# Side-chain swaps in a minibinder against a cyclic-phosphate processing Receiver domain-containing protein

Target sequence: MKLWVDDIRTPPEGWAWAKTSDEALWLIDVAAYSGRDFEAISLDHDLGGDDTTRPVVLWMAEHDHWPGRVHVHSSNPPGVEWLRGMVERYGPGVTLR

Starting minibinder, 83 residues: SADEQEAARLVREILKDPFPGIINDTATVLVLVLAGPETPPNVVEAIRGMSREMREGIIEAAERLKDPDYAPAIERAKRLLRQ

Backbone model:
């Protein structure tokens, strides 16, 4: 199952949709309860108001609990840099050193 | 177990507070829960409280997930929603 996290842009066909960081974390937690991870999560950075996907990435890094792949589809360059930097350091397939 | 109680709580919360656009979230959670090791006992009761229009919307959202690994759970979700 693939997850699209964006408050405005609709997902590609076949993707589940979360519009806030809390919704995304909730769906990740439900998947974990079922003994499963998302195959992919695609992140916008800005989710309206002060909400961002940074808490989602922080939670995944803190718990070492990642989807098979992480994509970033945001047009916010500092946000993209932050999200991709976290995924590069701690994300799926990264060995602990 | 605590995991079964947490899943049942999540499903009950969705069904008590359906937000606009939450039909996709409800479909996703229902499919994820039904793919889990056990079906929470409150799922059938919670679905009974849904309107036909809400059930039909959730069925359509579940069909759009189109994930082969979840095909049995998607079909089970649709079956429960059509009762």

The site on the target, a cyclic-phosphate processing Receiver domain-containing protein, centred on a helical face bearing Glu23, Trp26, Leu27, Val30, Ala31, Tyr33 and Ser34. Beside it lay the strand residues Ala16 and Trp17 and the loop residues Met1, Glu13 and Arg36. The binder met this surface with helices 1 and 2, the end of helix 4 and the loop after it. All structures and binding outcomes here were computed, not measured.

Each mutant was made from, and compared with, the working design, meaning the best sequence up to that point.

Mutant 1. For the binder carrying K66Y, predicted association with the target was strongly disfavored relative to the starting design. Lys66, in the loop after binder helix 4, had formed a salt bridge with target Glu13. With tyrosine there, the binder could not be placed reliably. Trading a flexible cation for a neutral ring probably removed a charge pair that held this edge of the interface. Lys66 stayed.

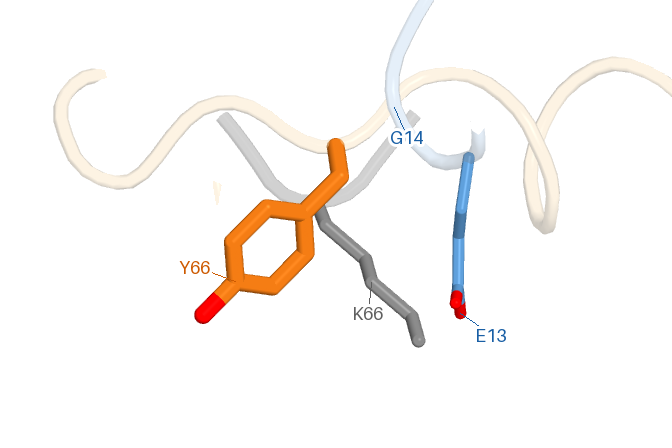
K66Y beside target Glu13 and Gly14, with the old side chain in gray, the new one in orange and target residues in blue. Here and below, any dashes link polar atoms that lie close in one sampled model; the text counts only contacts that most of the models share.

Mutant 2. Introducing D25A+V29G gave a large improvement in predicted binding. On binder helix 2, Asp25 had held its negative charge near target Glu23, whereas Ala25 packed against that residue. Val29 had rested on target Val30, while Gly29 only grazed Trp26, Leu27 and Val30. Elsewhere, binder Asn24 gained contact with target Trp17, binder Val31 left target Met1, and binder Asp67 no longer sat near the like charge of target Glu39. Less repulsion and a closer fit of the helix may both have helped, but the swaps were not tested apart. This became the working design.

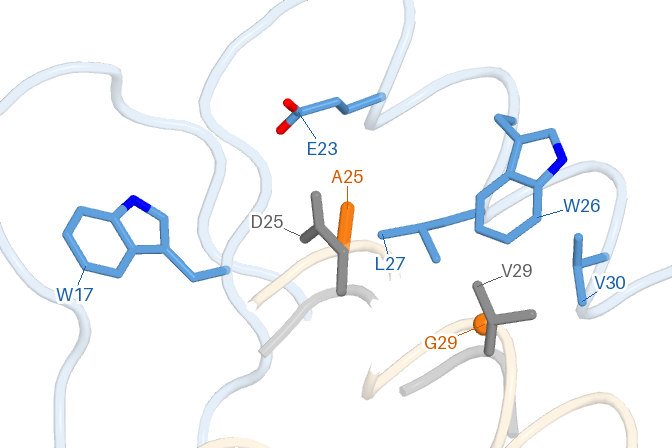
D25A+V29G with target Trp17, Glu23, Trp26, Leu27 and Val30.

Mutant 3. The call for L65K was that predicted binding went sharply down. Leu65, on binder helix 4, had lain against Ala16 in the target strand, and the lysine mutant had no dependable bound arrangement. A charged amine likely suited this nonpolar spot poorly, since it is costly to strip of water. Leu65 was retained.

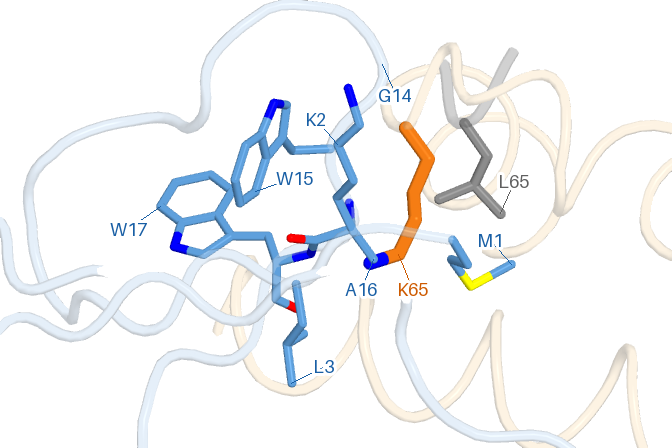
L65K laid onto the earlier design's pose, near target Met1, Trp15, Ala16 and Trp17.

Mutant 4. The expectation from the computation was that N24M weakened binding. Asn24 on binder helix 2 had packed against target Trp17, and Met24 did the same, so the contacts did not explain the decline. The swap was dropped.

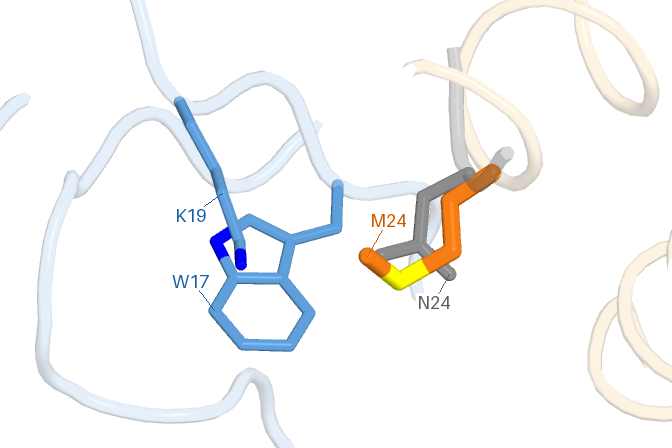
N24M next to target Trp17 and Lys19.

Mutant 5. Computed against the working design, Y70V came out flat for binding. The binder's loop residue Tyr70 had touched target Met1 and Arg36. The shorter valine kept only Met1, against which binder Asp67 now packed as well. The ring's contact with Arg36 seemed dispensable, or else was offset by the new packing. Tyr70 stayed.

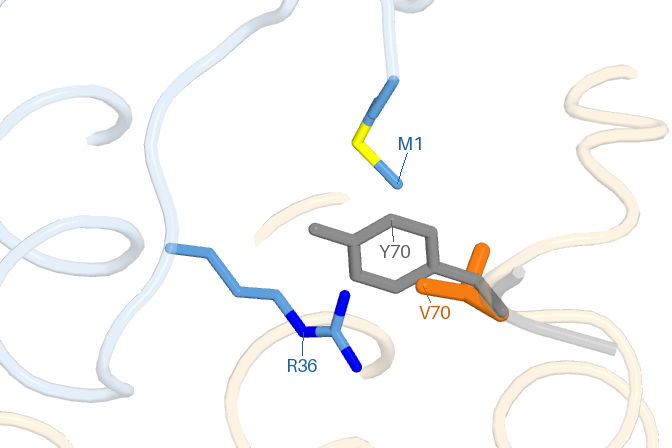
Y70V with target Met1 and Arg36.

Mutant 6. With T28L in the binder, modelled association was much less favorable than for the working design. Thr28 on helix 2 had fitted against target Ala16 and Leu27, where strand and helix meet. Leucine left the binder without a trustworthy placement. Although those neighbors are hydrophobic, the space between them was probably too tight for a larger side chain. Thr28 was kept.

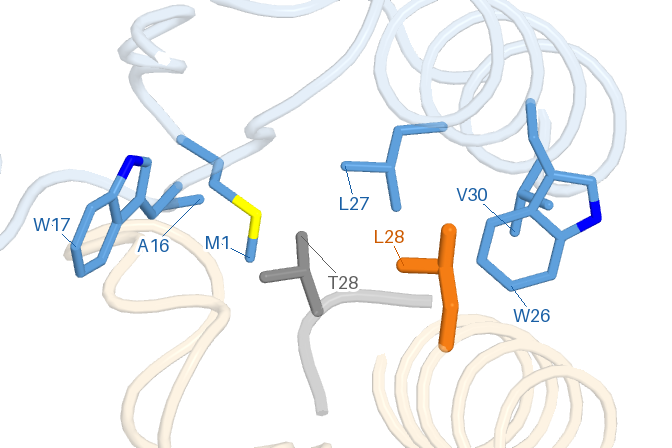
T28L laid onto the earlier design's pose, among target Met1, Ala16, Trp17, Trp26, Leu27 and Val30.

Mutant 7. Introducing L32S brought a steep decline in predicted binding. Leu32 on binder helix 2 had covered target Met1, Val30 and Ala31 and made a backbone hydrogen bond to Ser34. No well-defined complex emerged with serine. A small polar side chain presumably could not bury this hydrophobic patch as leucine had, and Leu32 remained.

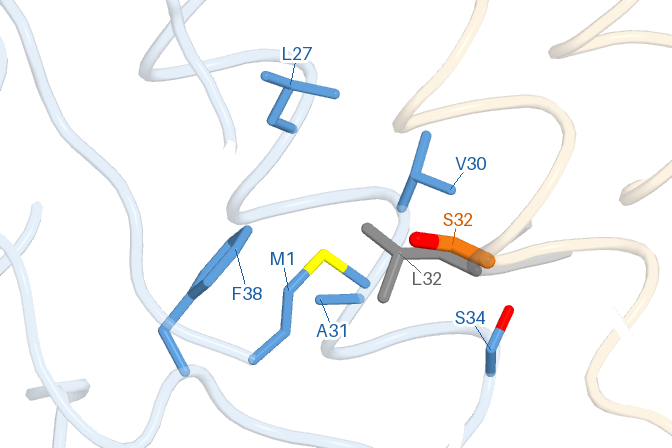
L32S facing target Met1, Leu27, Val30, Ala31, Ser34 and Phe38.

Mutant 8. For G29D, the computed call put binding far down. Gly29 had let binder helix 2 skim target Trp26, Leu27 and Val30. Aspartate made a hydrogen bond to Trp26, but this apparently did not repay the cost of pushing bulk and charge against a largely nonpolar surface. Gly29 was carried on.

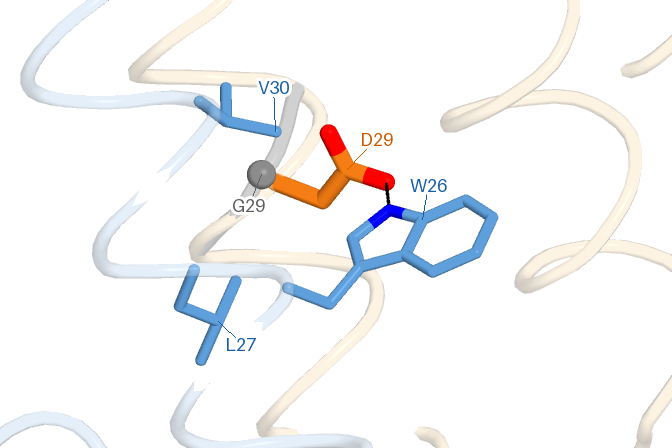
G29D opposite target Trp26, Leu27 and Val30.

Mutant 9. The prediction was that A25Y weakened binding. Ala25 on binder helix 2 had contacted only target Glu23, while tyrosine reached Trp26 and Leu27 too. Wider contact was evidently not a better fit, perhaps because the ring kept the helix from settling close to the target. Ala25 stayed.

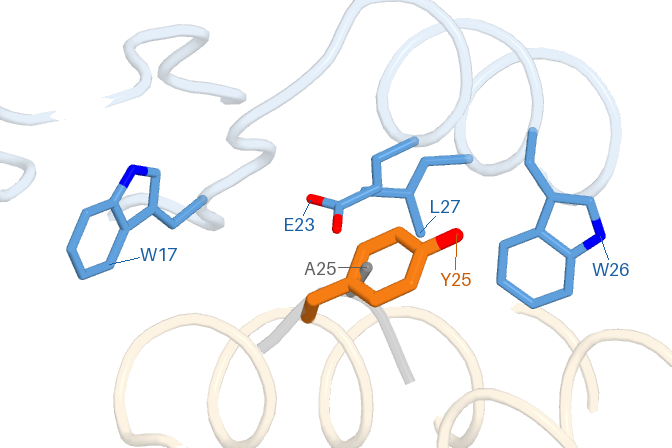
A25Y with target Trp17, Glu23, Trp26 and Leu27.

Mutant 10. P18L was computed against the working design, and the outcome was level for binding. Neither proline nor leucine at this binder loop position held a lasting contact with the target, so the added hydrophobic surface seemingly had nothing to bury against. The swap was not adopted.

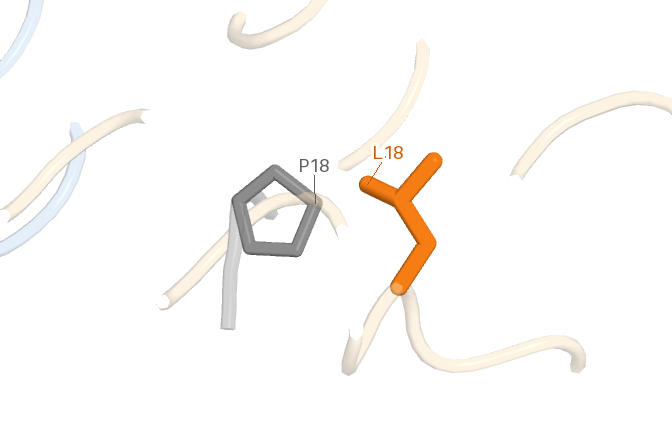
P18L with the old binder laid onto the new pose and no target residue near enough to draw.

Mutant 11. For the binder carrying P18S+A25E, predicted association was heavily disfavored. Binder loop position 18 still made no stable target contact. On helix 2, where alanine had touched only target Glu23, Glu25 packed against Glu23, Trp26 and Leu27 and put a negative charge back beside Glu23. Repulsion and crowding were the likelier causes, consistent with aspartate and tyrosine at this position, though an effect of Ser18 could not be excluded. Neither swap was kept.

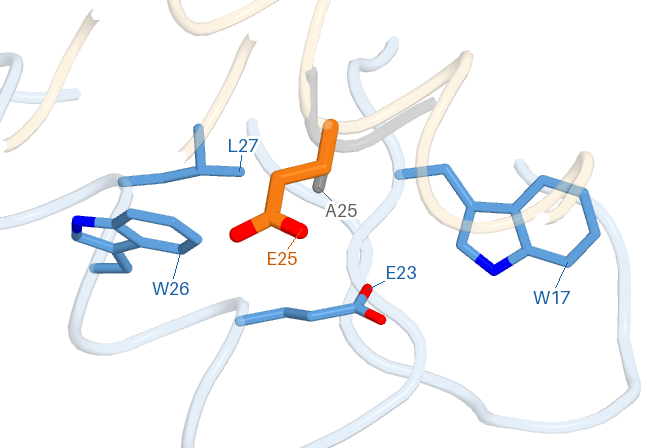
A25E alongside target Trp17, Glu23, Trp26 and Leu27.

Mutant 12. Introducing I14G produced a large gain in modelled binding. Ile14 on binder helix 1 had touched target Trp26 in the starting design but had no persistent contact in the working design. Gly14 only brushed Trp26, and the larger changes lay elsewhere. Binder Leu10 gained packing and a backbone hydrogen bond with Trp26, binder Glu6 met target Tyr33, and binder Leu32 lost its backbone hydrogen bond to target Ser34. Removing the branched side chain may have let helix 1 lie closer to the target. This became the working design.

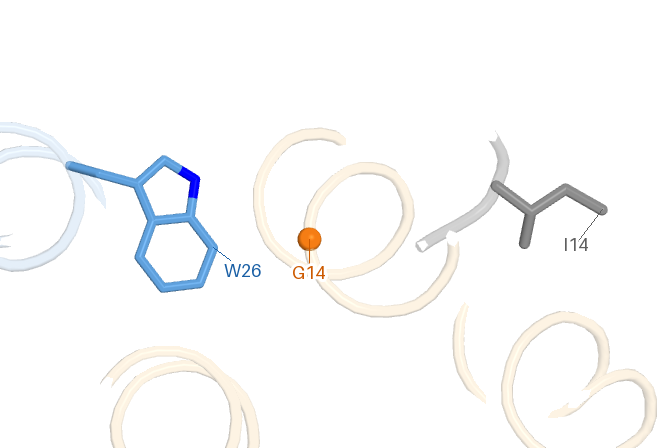
I14G near target Trp26, with the old binder laid onto the new pose.

Mutant 13. The call on D3E+A7V was that predicted binding fell a long way. Both positions, on binder helix 1, packed against target Tyr33 before and after, but binder Leu10 lost its contacts with target Asp29 and Val30. Extra bulk at Tyr33, plausibly from the branched valine, may have propped the helix away, although neither swap was isolated. Both were discarded.

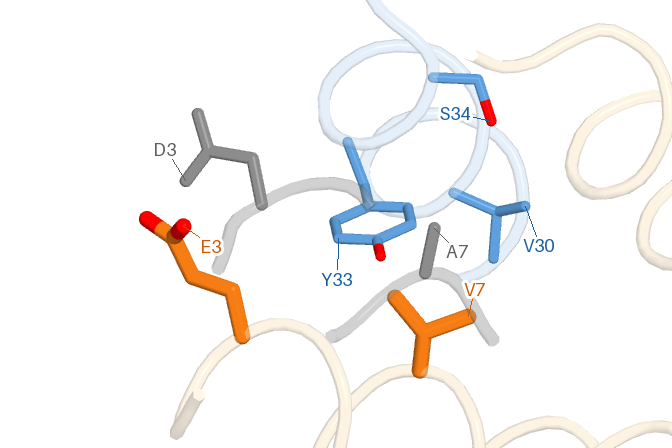
D3E+A7V with target Val30, Tyr33 and Ser34.

Mutant 14. The computed expectation was that F19N strengthened binding. This binder loop position had no sustained target contact with either residue, and the only change noted was the loss of the backbone hydrogen bond between binder Leu10 and target Trp26. The contacts did not account for the gain, though a polar residue may simply have suited the loop better. F19N joined the working design.

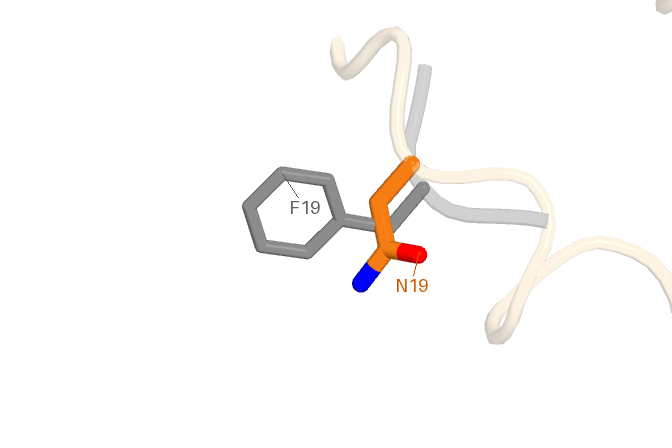
F19N, with no target residue close enough to be shown.

Mutant 15. Computed against the working design, V33S was strongly negative for binding. On binder helix 2, valine and serine alike made only glancing contact with target Val30 and Ser34. However, packing was lost between binder Val11 and target Trp26 and between binder Lys66 and target Glu13, while binder Leu10 regained its backbone hydrogen bond to Trp26. Val33 may therefore have acted indirectly, as nonpolar support for the binder's helices. It was retained.

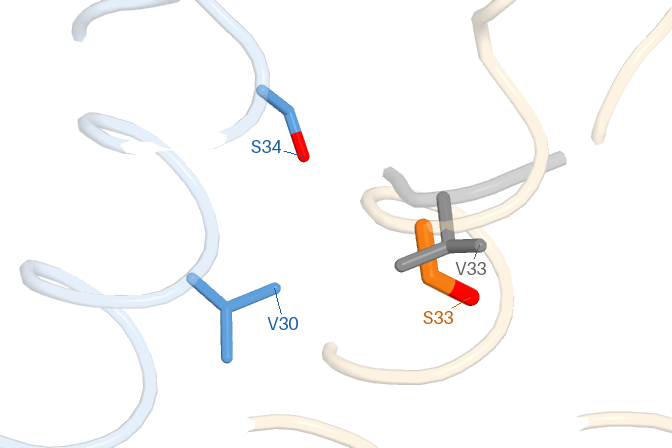
V33S beside target Val30 and Ser34.

Mutant 16. For the binder carrying D3Y, predicted association was on par with the working design. Aspartate and tyrosine near the start of binder helix 1 both leaned on target Tyr33. Tolerance of such different side chains suggested a permissive position, and pointed to A7V as the likelier liability in mutant 13. Asp3 stayed.

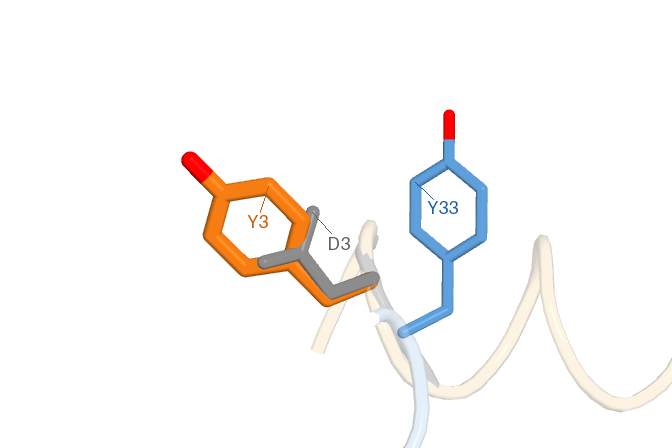
D3Y next to target Tyr33.

Mutant 17. Introducing E6R gave no appreciable shift in predicted binding. Arg6 on binder helix 1 kept the packing that glutamate had made against target Tyr33 and added a hydrogen bond to it. The backbone hydrogen bond between binder Leu10 and target Trp26 also returned. These bonds may have done little more than replace bonds to water. Glu6 stayed.

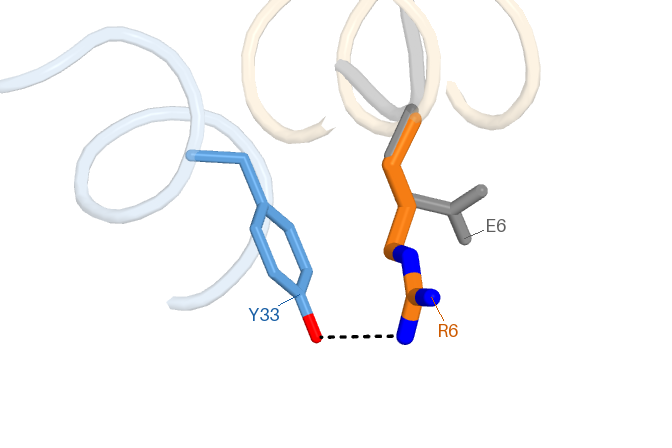
E6R with target Tyr33.

The best design overall was mutant 14, which carried I14G+F19N+D25A+V29G. It was predicted to bind far better than the starting design, and its interface was modelled with confidence.

Final sequence: SADEQEAARLVREGLKDPNPGIINATATGLVLVLAGPETPPNVVEAIRGMSREMREGIIEAAERLKDPDYAPAIERAKRLLRQ

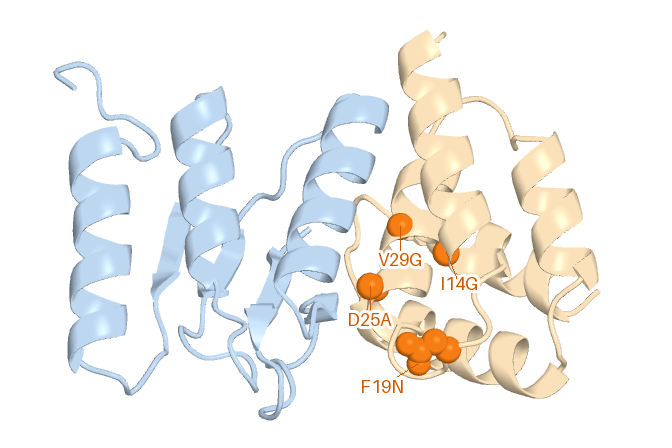
The whole final complex, with the target in pale blue, the binder in pale orange and the side chains that differ from the start as orange spheres.

Against this target, the predictions favored a close, largely nonpolar fit. Binder helix 2 carried the centre, with Leu32 on target Met1, Val30 and Ala31, the compact Thr28 on target Ala16 and Leu27, and Asn24 on target Trp17. At one edge they favored hydrophobic Leu65 on target Ala16 and positively charged Lys66 beside target Glu13. At the other, binder Leu10 and Val11 covered target Trp26 and Val30, and the small Ala7 lay against target Tyr33.

The favored designs also left room for the target's helical face, with glycine at binder position 14 and alanine and glycine at 25 and 29. Asn19 and nonpolar Val33 were preferred in the binder despite little or no direct contact, while positions 3, 6, 18 and 70 each tolerated the single swap tried. The predictions argued against acidic side chains facing target Glu23, added bulk at binder positions 25, 28 and probably 7, and polar or charged replacements at 29, 32, 33 and 65. Extra contacts or hydrogen bonds alone were no guide to better predicted binding.